Interviewer: The target is the DUF2922 domain-containing protein from Ligilactobacillus salivarius: MADKKITKVAVLTFKSDISKNGKATVRIPDVRDNLQAQEVKEVMSEIVAKNFFGGNIEPTGLVGAKVVQTDTQVLEITAE

The starting nanobody, numbered sequentially, is: EVQLQASGGGLVQPGGSLRLSCAASGITVSRVVMSWYRQAPGKQREVVATILSGDFRKYQDSVEGRFTISRDMAKNTVYLQMNSLKPEDTAVYFCNAFDRKNGGAEYWGQGTQVTVSS

Folding the sequences together gives this model.
């Protein structure tokens, strides 16, 4: 059986006046299964209260969140 | 009174590892946002890793895959495991706590020096 890897990344979208489209995203890797909306909202509120990540995002409000799951199955192809 | 005490710095060769510790008193590390920052000579202090509510972890791109932030509730301590160290990781490292629910109170530890050199 080939190796299988499942990864989950939370993609958090904020309002941001310094972004061209008025929005900016933060990606949080390695999130757990079955995230609840309220716990994600709490994390987003922490990020709005203090921009821990610097750079070109100055979040001013919440837009939305999603979890992106990637299911990778590595197939072993053996040459004789 | 809230105190954060950072330790574990030192001199290592490129490719080496160090583990920084931030022991907290006066706050509970699971109830606040904990971060590690660093400041190299002549540069601004920058965030390296943050552990948020629910153990959500975010890293500066240059350290992702090499550094790991974690909490030990029994010791009320936050760690930064630093692997595959590079000369550009040389800096004074600071521990930070941010308590959003207490008026945005922010606390800083004293720095611990990390030097990566041949």
């Amino acid at each position: 059986m080939a190796d299988k890897k499942i990864t989950k990344v939370a993609v958090l979208t904020f309002k941001s006046d310094i972004s061209k489209n008025g929005k900016a995203t933060v990606r949080i890797p390695d999130v757990r299964d079955n995230l609840q909306a309220q716990e994600v909202k709490e994390v987003m509120s922490e990020i709005v209260a203090k921009n821990f990540f610097g750079g070109n995002i100055e979040p001013t409000g919440l837009v939305g969140a999603k979890v992106v799951q990637t299911d990778t199955q590595v197939l072993e192809i053996t040459a004789e | 009174e809230v105190q954060l005490q950072a330790s574990g710095g030192g001199l290592v060769q490129p490719g080496g590892s160090l583990r920084l510790s931030c022991a907290a008193s006066g706050i509970t590390v699971s109830r606040v946002v904990m971060s590690w920052y660093r400041q190299a000579p002549g540069k601004q202090r920058e965030v390296v890793a943050t552990i948020l509510s629910g153990d959500f972890r975010k890293y500066q791109d240059s350290v992702e895959g090499r550094f790991t932030i974690s909490r030990d509730m029994a010791k009320n301590t936050v760690y930064l495991q630093m692997n595959s160290l590079k000369p550009e990781d040389t800096a004074v490292y600071f521990c930070n706590a941010f308590d959003r629910k207490n008026g945005g109170a922010e606390y800083w530890g004293q720095g611990t020096q990390v030097t990566v050199s041949s």

Designer: Every structure and binding outcome here comes from computation, and none from measurement.

Interviewer: The first round makes binder mutations L52M and R57A in CDR2. L52 touches target V43 and F52, while R57 grazes target I28 and P29.

Designer: Predicted affinity is about level, so the start remains the working design. M52 meets target V43 and I47, apparently an even hydrophobic trade, and A57 stays peripheral.

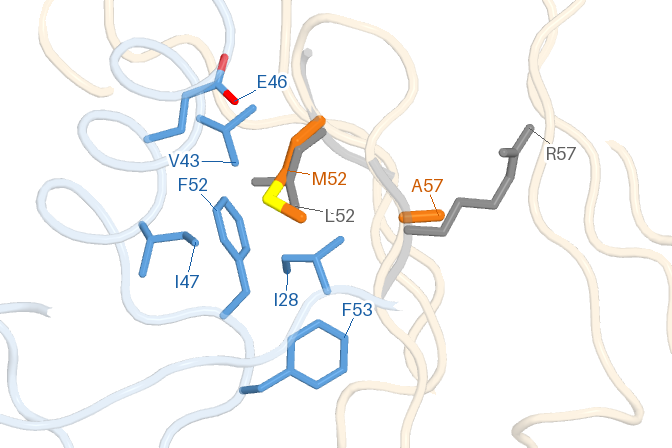
L52M and R57A near target V43, I47 and F52, with old side chains gray, new ones orange and target residues blue. Throughout, dashed lines are the polar contacts of just the one model drawn; the text follows the consensus of the predictions, so the two can differ.

Interviewer: What about F56S with N96Y? F56 lies against target I28, V31, L35 and V43, and N96 in CDR3 hydrogen-bonds to target K50.

Designer: Predicted affinity decreases sharply, and no reliable pose emerges. Serine may leave that hydrophobic patch uncovered, or tyrosine may crowd target K50.

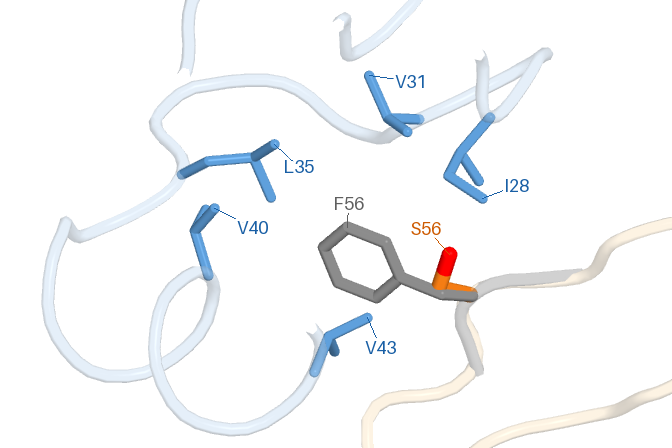
F56S, laid onto the earlier pose, near target I28, V31, L35 and V43.

Interviewer: And L52F with F56L, swapping the residues on those hydrophobic patches?

Designer: The modelled interface improves, and this becomes the working design. Binder F52 touches target V43, I47 and F52, while L56 keeps target I28, L35 and V43. The ring may fit better at 52, though credit belongs to the pair.

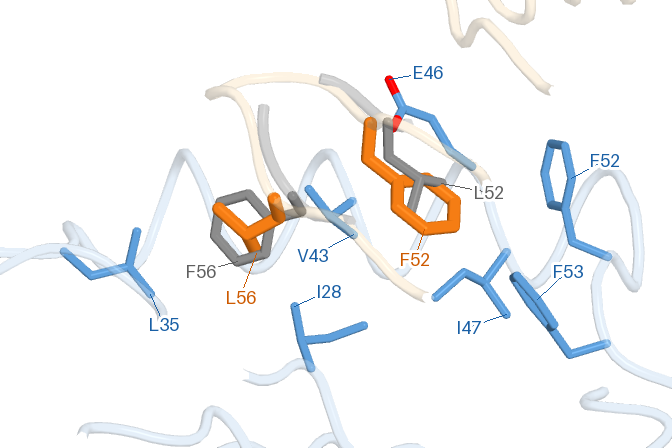
L52F and F56L near target I28, L35, V43, I47 and F52.

Interviewer: Next come V33W and N96E. V33 in CDR1 touches target E46 and F52, and N96 bonds to target K50.

Designer: These are expected to hurt badly, leaving the pose uncertain. Glutamate could in principle pair with lysine, but tryptophan may be too large for valine's space.

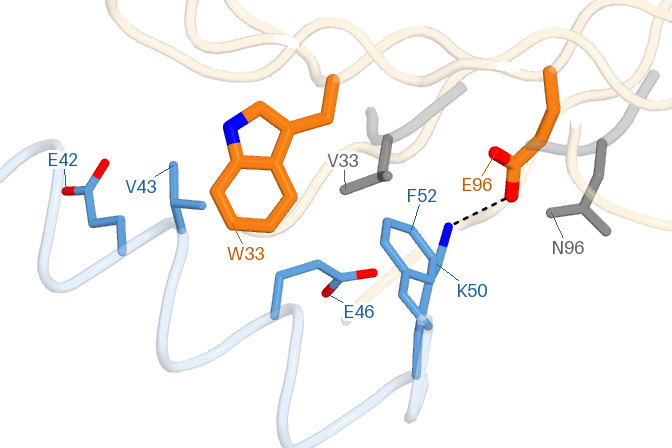
V33W and N96E near target E46, K50 and F52.

Interviewer: How about F52W and R100S? Binder F52 covers target V43, I47 and F52. R100 forms a salt bridge with target E42 and lies along S45, E46 and A49.

Designer: The pair is predicted to be harmless, without gain, and isn't kept. W52 adds target E46 and F53, while S100 only brushes E46 and A49. The larger ring may offset the lost salt bridge and weaker contacts nearby.

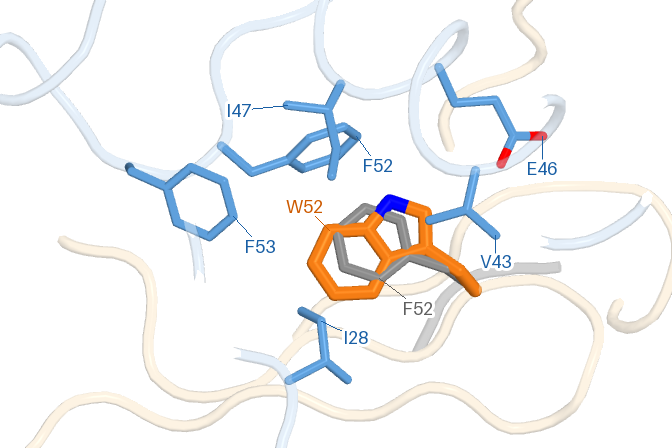
F52W near target V43, E46, I47, F52 and F53.

Interviewer: Then K58L and R100M? K58 touches target V26, I28 and F53 and hydrogen-bonds to the R27 backbone, while R100 bridges to target E42.

Designer: Predicted affinity decreases. L58 keeps target V26 and F53, and M100 keeps S45, E46 and A49. Neither can make its predecessor's polar bond, which may be the cost.

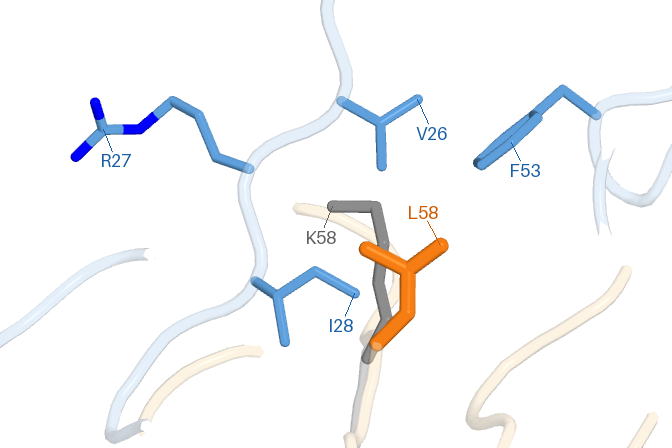
K58L near target V26, R27, I28 and F53.

Interviewer: What of F52V and R57V? Binder F52 sits on the patch around target I47, and R57 skims target I28 and P29.

Designer: The modelled interface deteriorates severely, with no dependable placement. Since 57 is peripheral, I suspect valine is too short at 52.

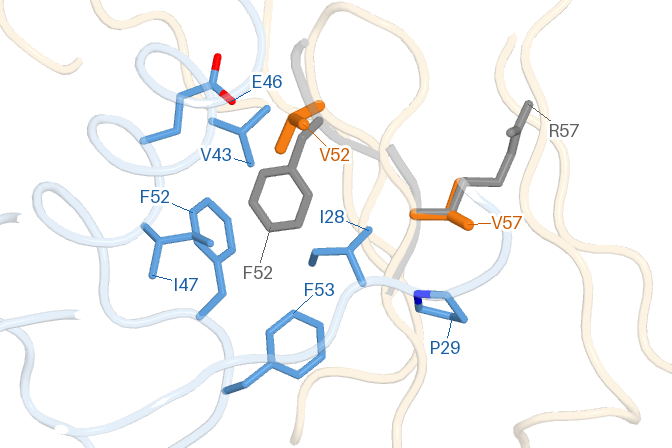
F52V and R57V, laid onto the earlier pose, near target I28, P29, V43, I47 and F52.

Interviewer: Now S53R and R57K. S53 hydrogen-bonds to target E46, including through the backbone, and R57 remains at the edge.

Designer: Predicted affinity hardly moves, so the working design stands. R53 forms a salt bridge with target E46 and touches E42 and V43, and K57 stays marginal. Binder K58 loses its backbone bond, so gains and losses may cancel.

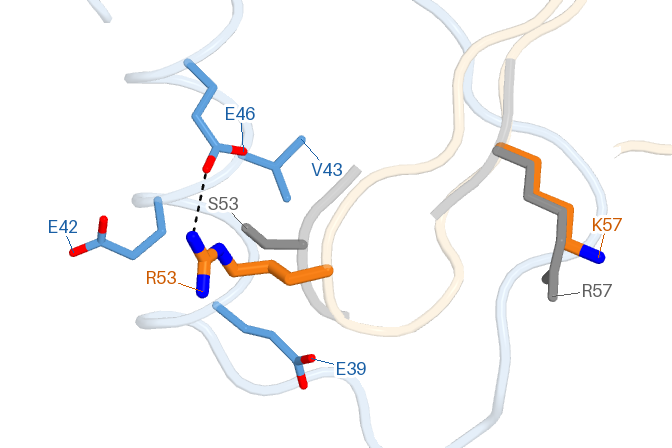
S53R and R57K near target E42, V43 and E46.

Interviewer: And G54F with K58Y? G54 has no lasting target contact, while K58 lies across target V26, I28 and F53 and bonds to R27.

Designer: Predicted affinity increases, giving a new working design. F54 rests against target E39 and E42, and Y58 covers V26 and F53. Binder Y59 also gains target P29. The added ring surface probably outweighs the lost hydrogen bond, though neither mutation is isolated.

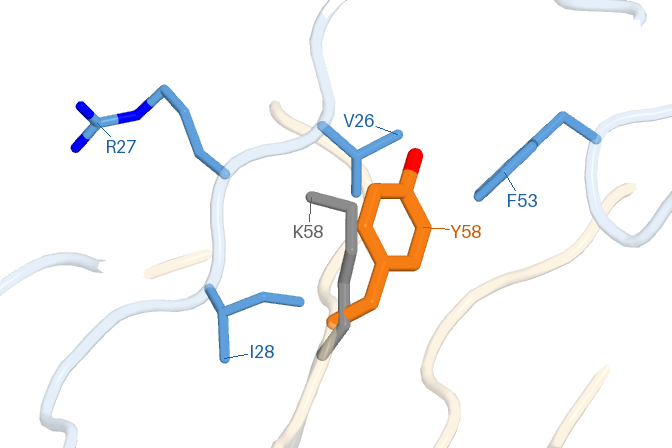
K58Y near target V26, R27, I28 and F53.

Interviewer: What happens with F52H and E106N? Binder F52 touches target V43, I47 and F52, and E106 in CDR3 forms a salt bridge with target K50.

Designer: They are predicted to be very harmful, and the binder finds no convincing pose. Histidine brings polarity to a greasy patch and asparagine removes a charge pair; either could be responsible.

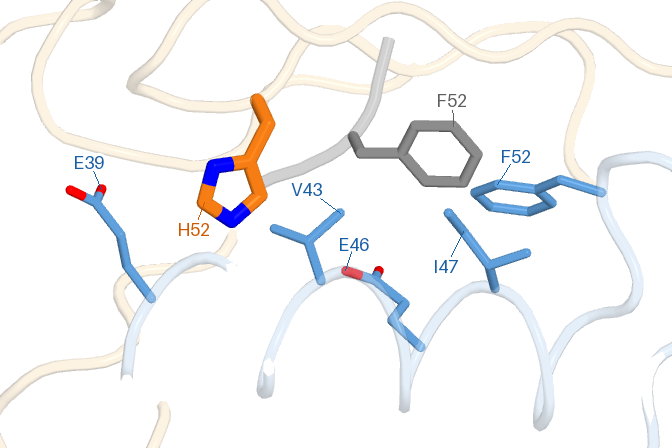
F52H near target V43, E46, I47 and F52.

Interviewer: Suppose binder F52 leaves that patch through F52Y, together with F98V? F98 touches target A49 and K50.

Designer: Predicted affinity decreases steeply, without a trustworthy pose. Tyrosine's hydroxyl may be buried without a partner, or valine may cover too little at 98.

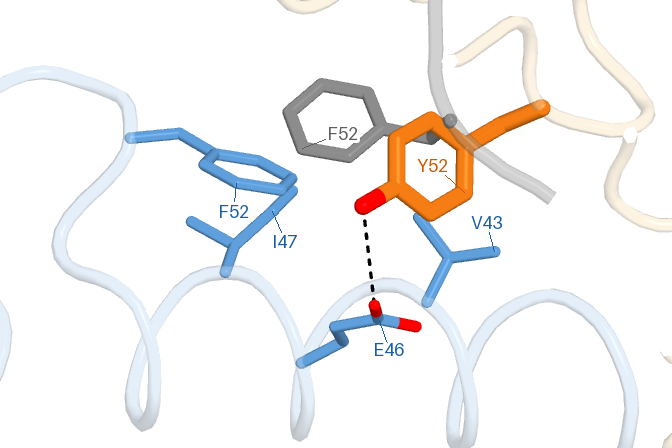
F52Y near target V43, E46, I47 and F52.

Interviewer: Next are Y59T and R100F. Y59 touches target P29, and R100 pairs with target E42.

Designer: The modelled interface deteriorates. F100 still lies along target S45, E46 and A49, but without the salt bridge. T59 and binder E64 both lose target P29, so the cost may come from either site.

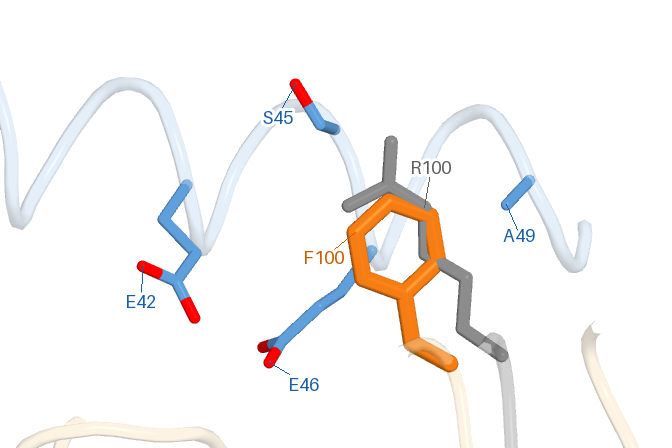
R100F near target E42, S45, E46 and A49.

Interviewer: How do F54K and Y58K fare? F54 touches target E39 and E42, and Y58 touches target V26 and F53.

Designer: They are expected to hurt. K58 regains the bond to target R27, but K54 only touches E39, with no salt bridge. Binder Y59 loses target P29, and binder R100 its bridge to E42. Rings seem to serve this pair of positions better, despite the acidic neighbours of 54.

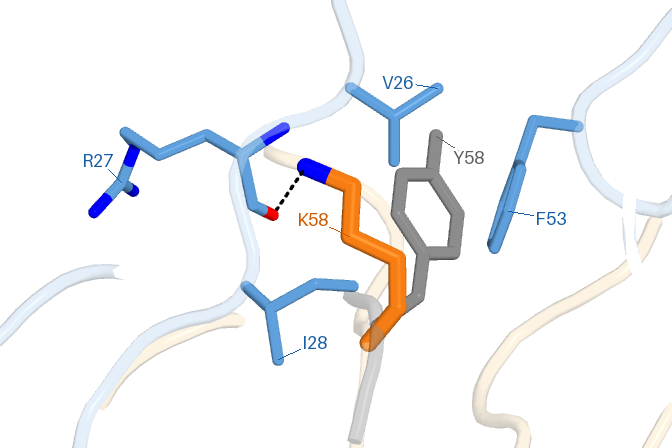
Y58K near target V26, R27, I28 and F53.

Interviewer: And F52V with E106L? That replaces the ring against target I47 and the acid paired with target K50.

Designer: The modelled interface deteriorates greatly, and the pose is unresolved. V52 is common to this round and an earlier large loss, which points to it, although leucine also removes the salt bridge.

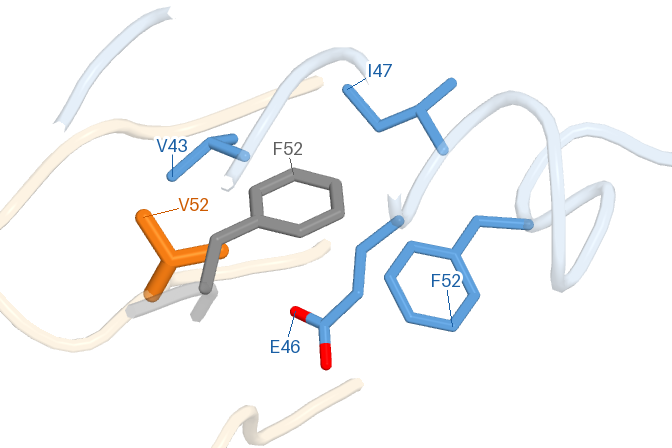
F52V near target V43, E46, I47 and F52.

Interviewer: What about T50F and F98L? Binder T50 touches target F52, and F98 touches target A49 and K50.

Designer: Predicted affinity decreases markedly. Binder F50 reaches target K50 and F52, while L98 keeps only K50. The bonds from binder Y37 to target K50 and binder R100 to target E42 disappear, perhaps because moving the bulk disturbs their alignment.

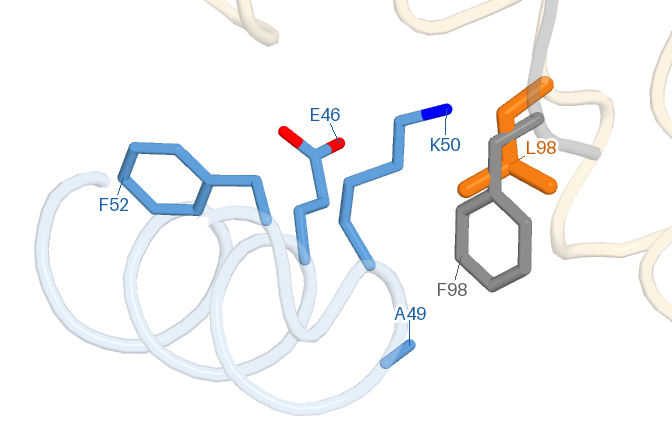
F98L near target E46, A49, K50 and F52.

Interviewer: Then S53R with F98P? S53 bonds to target E46, and F98 covers target A49 and K50.

Designer: This is predicted to be harmful. R53 bridges to target E42 and E46, but P98 shifts to target F52, and binder Y37 loses its bond to K50. Since S53R was tolerated earlier, proline is the likelier cause.

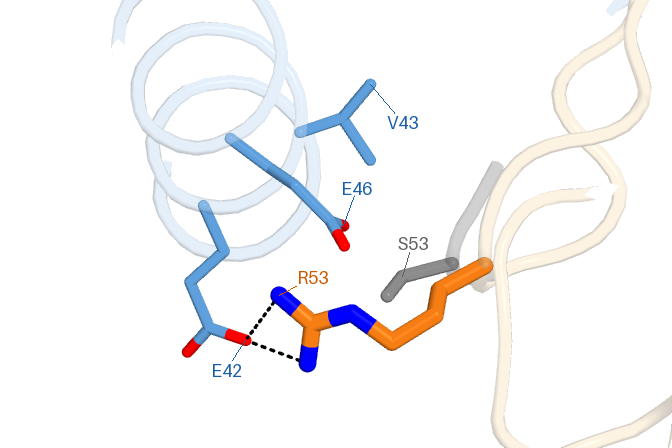
S53R near target E42, V43 and E46.

Interviewer: What do Y58G and R100Y do? Y58 rests on target V26 and F53, and R100 runs along the target helix from E42 to A49.

Designer: They are expected to hurt considerably, with no credible pose. Glycine removes the side chain covering that patch and tyrosine gives up the charge, so both may contribute.

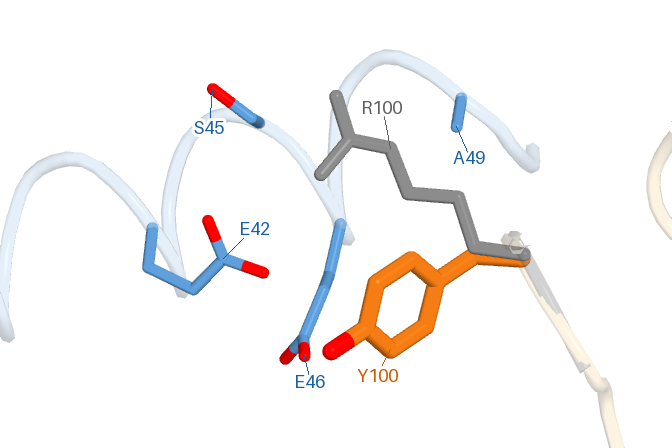
R100Y, laid onto the earlier pose, near target E42, S45, E46 and A49.

Interviewer: And L56W with F98Y? L56 touches target I28 and V43, and F98 touches target A49 and K50.

Designer: Predicted affinity decreases sharply. W56 reaches further, to target A10, L12 and V40 among others, and hydrogen-bonds to E39. Y98 bonds to the target A49 backbone. Binder N96 loses target K50 and binder E64 loses P29, but the contacts don't explain so large a drop.

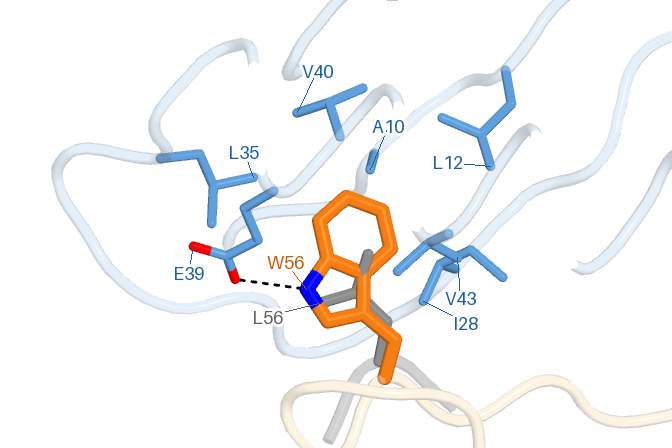
L56W near target A10, L12, I28, L35, E39, V40 and V43.

Interviewer: Which design comes out best overall?

Designer: The one carrying L52F, G54F, F56L and K58Y, with a confidently modelled interface and much higher predicted affinity than the start: EVQLQASGGGLVQPGGSLRLSCAASGITVSRVVMSWYRQAPGKQREVVATIFSFDLRYYQDSVEGRFTISRDMAKNTVYLQMNSLKPEDTAVYFCNAFDRKNGGAEYWGQGTQVTVSS

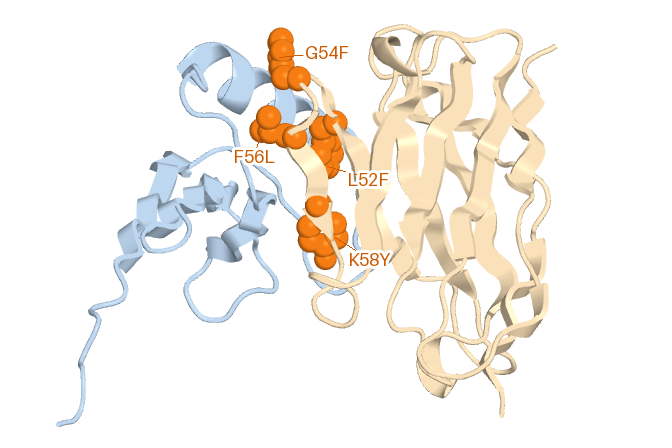
The whole final complex, with the target pale blue, the binder pale orange and side chains that differ from the start as orange spheres.

Interviewer: What does this target want from a binder?

Designer: The predictions favor hydrophobic coverage from CDR2, although paired mutations leave individual contributions uncertain. Binder 52 suits phenylalanine, or another sizeable nonpolar residue, against target V43, I47 and F52. Leucine at 56 covers target I28 and V43, and rings at 54 and 58 meet target E39 and E42, and V26 and F53, respectively. Binder 57 appears permissive.

Around that core, they favor keeping binder Y37, N96 and E106 as polar partners for target K50, with binder F98 alongside and Y59 on target P29. Serine or arginine at 53 suits target E46. Arginine at 100 suits target E42, though its loss was tolerated once.

They argue against valine, histidine or tyrosine at 52, stripping away the side chain at 56 or 58, and large rings at 33, 50 or 96. Tryptophan at 56 is also suspect, since extra contacts alone don't ensure higher predicted affinity.